Biochemist: How does a binder cover exposed aromatic and aliphatic side chains while also accommodating the charged loop beside them? That is the problem at this site on a DUF7710 domain-containing protein from Rothia.

The target sequence is MDELYIWVVQGSSASFPSAIFSSREKAVRWIEKYKISGILSKYPLDISIYDWAITQGLFKPKRDDQKTPGFIQSFSTVHIEDSQYVDGVEEG

The starting minibinder is SQKLKIMLIAKIIEIIGILLANRNETARKNYEDFIKEVNETDDEKELIEILVNYEAVATALVLPDPNVTEQDLEDIRLKKKVAKELLKQ

The two are predicted to dock like this:
């Protein structure tokens, strides 16, 4: 079964994401329309990044402090796809 | 994968260095285990897995740390982008 993904946009200088889209194309159209500067990230639906990374074999917790709420709620991995935008244009 | 290895090592050292300068005991214990794993690893593929795993650990420790500045967090986010590009190679 393929995992479902959503696309989250957090603007530069923003403390929180401002938009979530069901496809990359919808997110990019919105970013281009308003000339958004920020990060577009691909997240799995209904699973945390922590749990996703473990089930995908991309992360193995090896210590108890890697299983605490503080660790889990702050978890990120380089395996999450993201793209930077400046004034509606993808960088890099 | 040599570029990925170098970049991951540099990023891990930067993150852990910030936390160790702030006397984060959890970071110290994780760093000691990381160094032990690196020293016990002879295989390049396994070393890369260890490095990627500990990059995620170091990042997860710095994000909630109250002594880490907003500039430190921005620097870490920017360097994560470089790591992602190298991972695709």
């Amino acid at each position: 079964m393929d995992e479902l993904y959503i696309w989250v946009v957090q603007g530069s200088s923003a403390s929180f994401p401002s938009a979530i889209f069901s496809s990359r194309e919808k997110a990019v159209r919105w970013i281009e329309k308003y000339k958004i500067s920020g990060i577009l990230s691909k997240y799995p639906l209904d699973i945390s990044i922590y749990d996703w990374a473990i089930t995908q074999g991309l992360f193995k917790p090896k210590r108890d402090d890697q299983k605490t709420p503080g660790f889990i709620q702050s978890f990120s991995t380089v395996h999450i796809e993201d793209s930077q935008y400046v004034d509606g244009v993808e960088e890099g | 994968s040599q570029k990925l290895k170098i970049m991951l090592i540099a990023k891990i050292i930067e993150i852990i260095g910030i936390l160790l300068a702030n006397r984060n005991e959890t970071a110290r214990k994780n760093y000691e285990d990381f160094i032990k794993e690196v020293n016990e690893t002879d295989d390049e593929k396994e070393l890369i897995e260890i490095l990627v795993n500990y990059e995620a650990v170091a990042t997860a420790l710095v994000l909630p740390d109250p002594n880490v500045t907003e500039q430190d967090l921005e620097d870490i986010r920017l360097k994560k982008k470089v790591a992602k590009e190298l991972l695709k190679q």

Structural biologist: Binder helix 3 lies across the target's Phe59, Phe71 and Phe75, helix 4 meets its Val78, and helix 2 faces its loop from Lys62 to Gln66. All structures and binding outcomes here are computed, not measured.

Biochemist: What does the binder change E37Y do?

Structural biologist: Predicted affinity decreases. Glu37 on helix 2 forms a salt bridge with target Lys62, which neutral tyrosine cannot keep. That loss may be the cause, though the variant has no reliable placement.

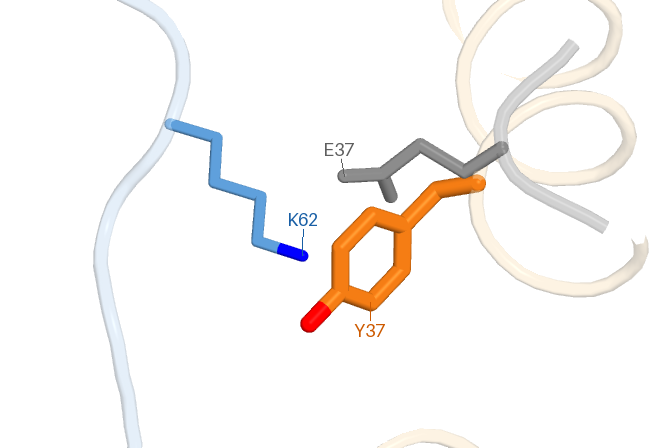
E37Y overlaid on the earlier pose near target Lys62, with the old side chain gray, the new one orange and target residues blue. Each close-up shows one of several predicted models, with close polar atoms joined by dashes; some don't hold up in repeat predictions, and the text doesn't count them.

Biochemist: And A56S, on helix 3?

Structural biologist: It lowers predicted affinity. Ala56 rests against target Phe59 and Phe75, where a hydroxyl is probably costly to bury. The serine's own contacts are uncertain.

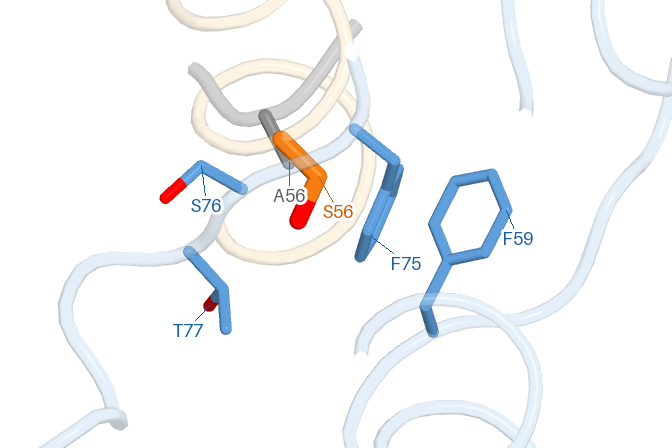
A56S with target Phe59, Phe75, Ser76 and Thr77.

Biochemist: What about K80S, on helix 4?

Structural biologist: Predicted affinity falls. Lys80 hydrogen-bonds to target Ser76 and lies against Val78. Serine is presumably too short to do both, although this complex cannot be modelled with confidence.

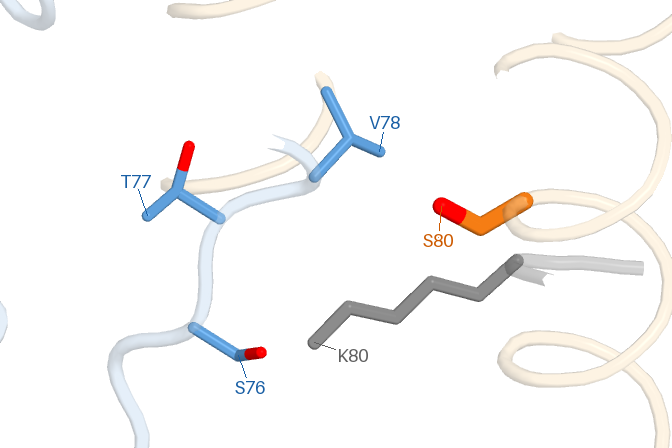
K80S overlaid on the earlier pose, with target Ser76, Thr77 and Val78.

Biochemist: How does D33T fare?

Structural biologist: The variant loses predicted affinity, so the starting design remains the running best. Asp33 on helix 2 pairs with target Arg63. Threonine lacks the charge for that salt bridge, a plausible reason, but its position is unresolved.

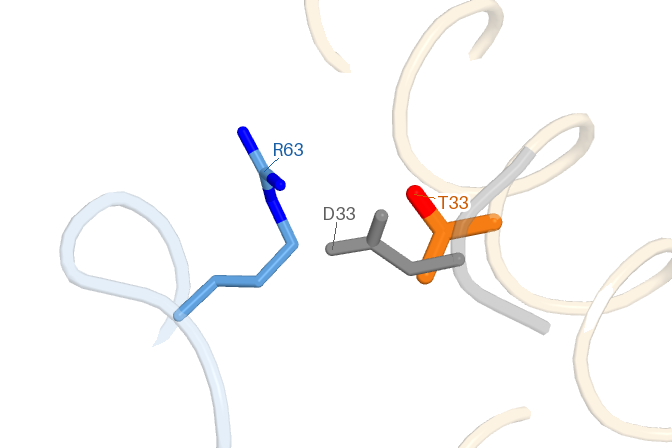
D33T overlaid on the earlier pose, with target Arg63.

Biochemist: What happens with A83V?

Structural biologist: Predicted affinity increases greatly, and this becomes the running best. Ala83 on helix 4 only grazes target Val78, whereas valine settles against it. The added methyl groups likely improve the hydrophobic fit, even though binder Asn30 loses its packing against target Arg63.

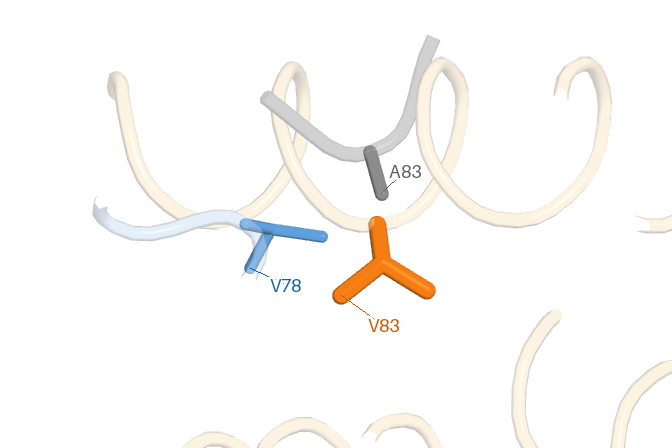
A83V with target Val78.

Biochemist: With Val83 in place, what does K29Y do?

Structural biologist: It raises predicted affinity and is carried forward. Lys29 on helix 2 lies against target Arg63, bringing positive charges together, while tyrosine just brushes it. Relief of repulsion may contribute, but need not be the whole explanation. Some contacts also disappear: binder Val52 with target Val78, binder Val57 with target Gln66, and the hydrogen bond from binder Lys84 to the backbone of target Ile80.

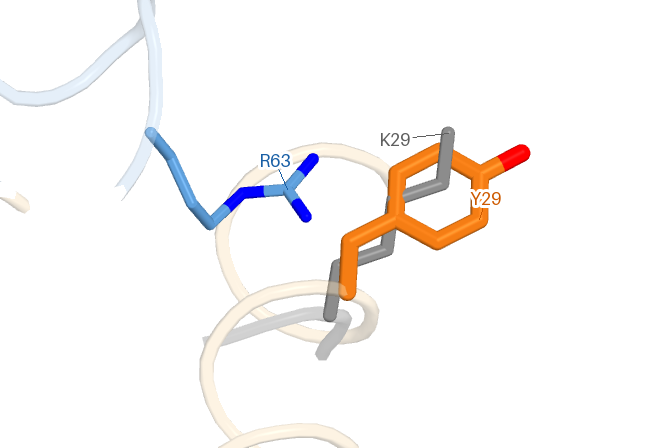
K29Y with target Arg63.

Biochemist: And an acid there, Y29E?

Structural biologist: Predicted affinity decreases sharply. Glutamate forms a salt bridge with target Arg63, and binder Val57 and Lys84 recover their lost contacts. It also sits near the negative charge of target Asp65, which might offset those gains, but the contacts do not explain so large a drop.

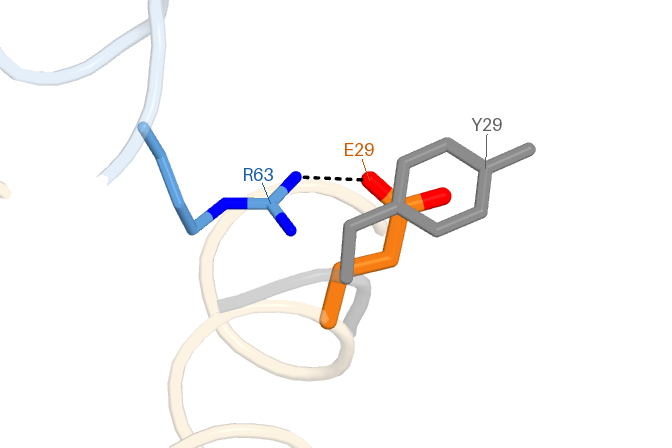
Y29E with target Arg63.

Biochemist: What if the side chain is removed, with Y29G?

Structural biologist: That reduces predicted affinity. Glycine, like tyrosine, hardly meets target Arg63, while binder Asn30 and Val57 regain contact with target Arg63 and Gln66, respectively. Glycine's flexibility may weaken the helix, since the contacts offer no reason for the loss.

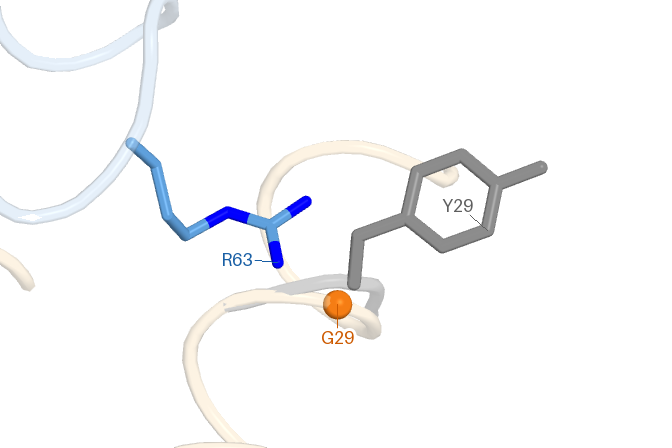
Y29G with target Arg63.

Biochemist: What comes of N53H, on helix 3?

Structural biologist: An increase in predicted affinity makes this the running best. Asn53 touches target Phe59, and histidine keeps that contact while also reaching target Lys62. Its compact ring seems to fit where the aromatic patch meets the charged loop.

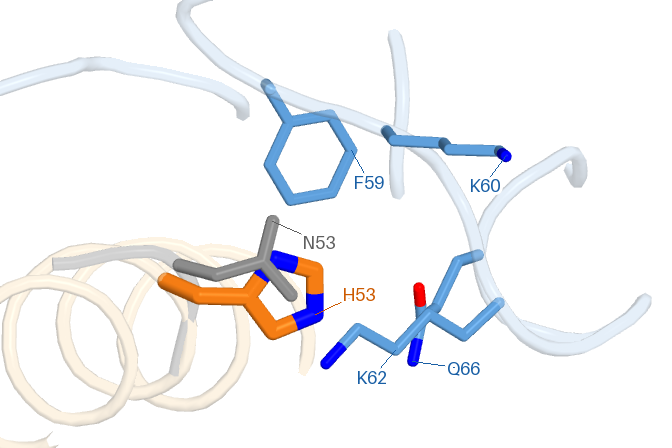
N53H with target Phe59, Lys60, Lys62 and Gln66.

Biochemist: How does Y29E behave with His53 in the binder?

Structural biologist: Predicted affinity is about the same, so Tyr29 stays. Glutamate again trades a marginal contact for a salt bridge with target Arg63 and proximity to target Asp65. The same local contacts give a different outcome, suggesting that the rest of the design matters.

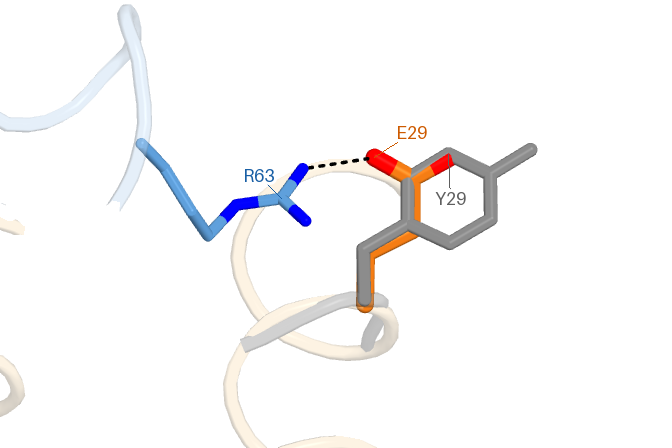
Y29E with target Arg63.

Biochemist: And P64A, in the loop after helix 3?

Structural biologist: There is little change in predicted affinity, and proline is retained. Pro64 contacts target Gly70 and Ser74. Alanine keeps only Gly70, and binder Leu63 also leaves Ser74, so packing against that serine appears to contribute little.

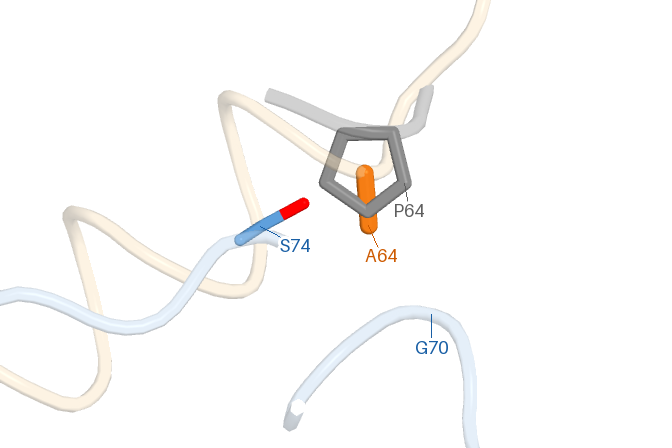
P64A with target Gly70 and Ser74.

Biochemist: What about L4K, on helix 1?

Structural biologist: Predicted affinity holds steady, and the change is not kept. Neither leucine nor lysine has a lasting contact with the target here.

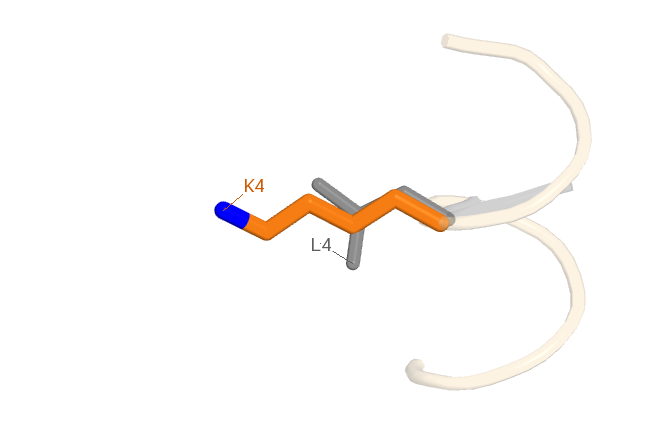
L4K, with no target residue close enough to draw.

Biochemist: What does the shorter acid do, in Y29D?

Structural biologist: It leaves predicted affinity essentially unchanged. Aspartate makes a salt bridge with target Arg63 without glutamate's close approach to target Asp65. That looks better than tyrosine's faint contact, yet brings no benefit, so Tyr29 remains.

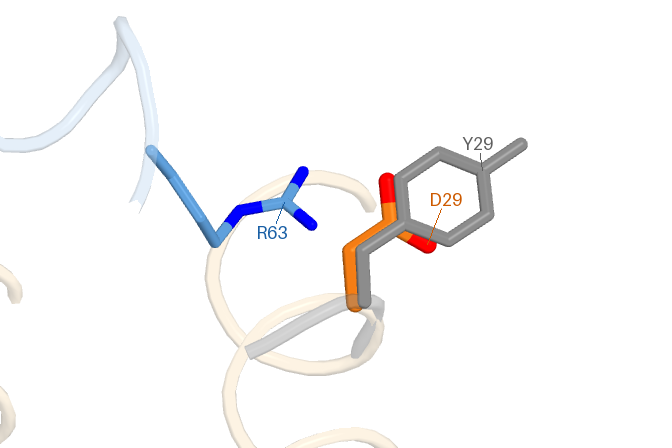
Y29D with target Arg63.

Biochemist: And H53Y?

Structural biologist: A large decrease in predicted affinity follows. Tyrosine keeps histidine's contacts with target Phe59 and Lys62 and adds hydrogen bonds to the target's Lys60 backbone and Gln66. Binder Tyr29 gains packing against target Arg63, and binder Val52 and Lys84 gain interactions with target Val78. However, binder Ala56 loses target Phe59. The larger ring may disturb that close fit, though the contacts leave the cause unsettled.

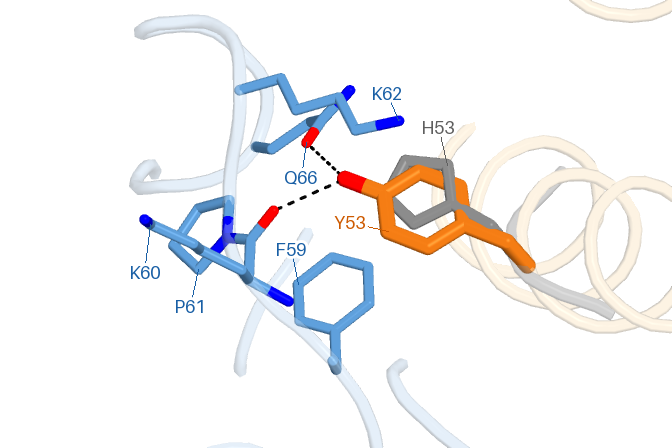
H53Y with target Phe59, Lys60, Pro61, Lys62 and Gln66.

Biochemist: How about K79M, on helix 4?

Structural biologist: The variant roughly matches the running best in predicted affinity and is set aside. Neither side chain consistently reaches the target, so methionine probably has no target surface to bury.

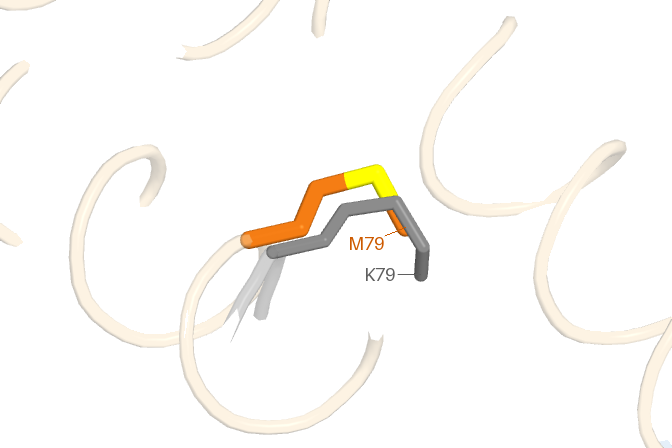
K79M, with no target residue close enough to draw.

Biochemist: What is the effect of N67D?

Structural biologist: Predicted affinity stays level, and Asn67 is retained. This binder loop position makes no stable target contact as either an amide or an acid.

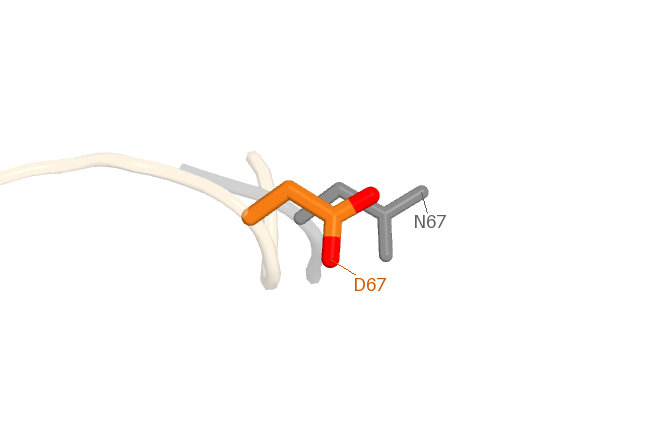
N67D, with no target residue close enough to draw.

Biochemist: And N30K, on helix 2?

Structural biologist: Predicted affinity decreases steeply. Asn30 hydrogen-bonds to target Asp65 and Gln66. Lysine is longer, cannot accept a hydrogen bond when charged, and could repel nearby target Arg63. These are inferences, because the variant yields no trustworthy bound structure.

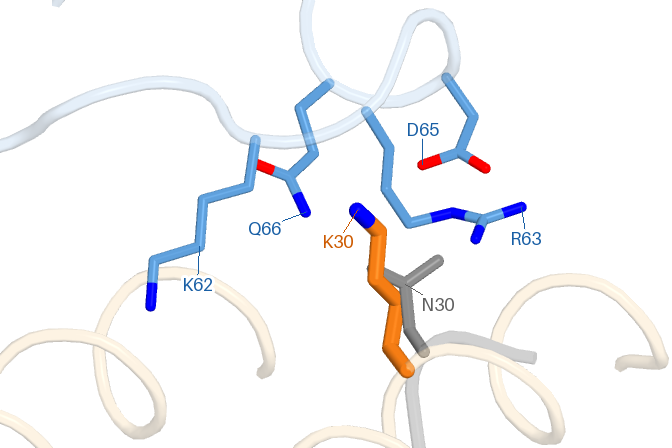
N30K overlaid on the earlier pose, with target Lys62, Arg63, Asp65 and Gln66.

Biochemist: Which design is best overall?

Structural biologist: The one carrying A83V, K29Y and N53H. Its predicted affinity is far higher than the starting design's, and its interface is modelled with confidence.

Its sequence is SQKLKIMLIAKIIEIIGILLANRNETARYNYEDFIKEVNETDDEKELIEILVHYEAVATALVLPDPNVTEQDLEDIRLKKKVVKELLKQ

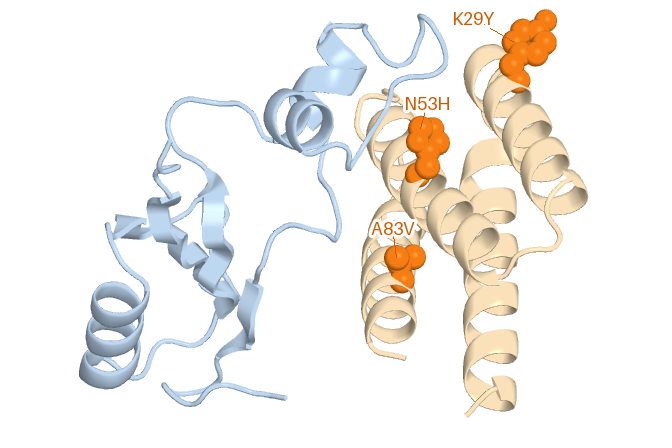
The whole final complex, with the target pale blue, the binder pale orange and side chains that differ from the start as orange spheres.

Biochemist: So what does this target want from a binder?

Structural biologist: The predictions favor close hydrophobic packing bordered by well-matched polar groups. On the binder, Ala56, Val57, Ala60 and Leu61 cover the target's phenylalanines, though only position 56 is tested, and it prefers alanine to serine. Binder position 83 favors valine against target Val78, and position 53 favors histidine over asparagine or tyrosine.

Around that core, they favor keeping binder Asp33 and Glu37 opposite target Arg63 and Lys62, the amide of binder Asn30 for target Asp65 and Gln66, and the long binder Lys80 for target Ser76 and Val78. At binder position 29, tyrosine is preferred to lysine or glycine, and acids at best match it. The changes tried away from the interface gain nothing.

The predictions argue against removing the existing salt bridges at binder positions 33 and 37, putting lysine at 30, or crowding 53. Extra contacts alone are a poor guide, since a variant can gain a salt bridge or hydrogen bonds and still lose much of its predicted affinity.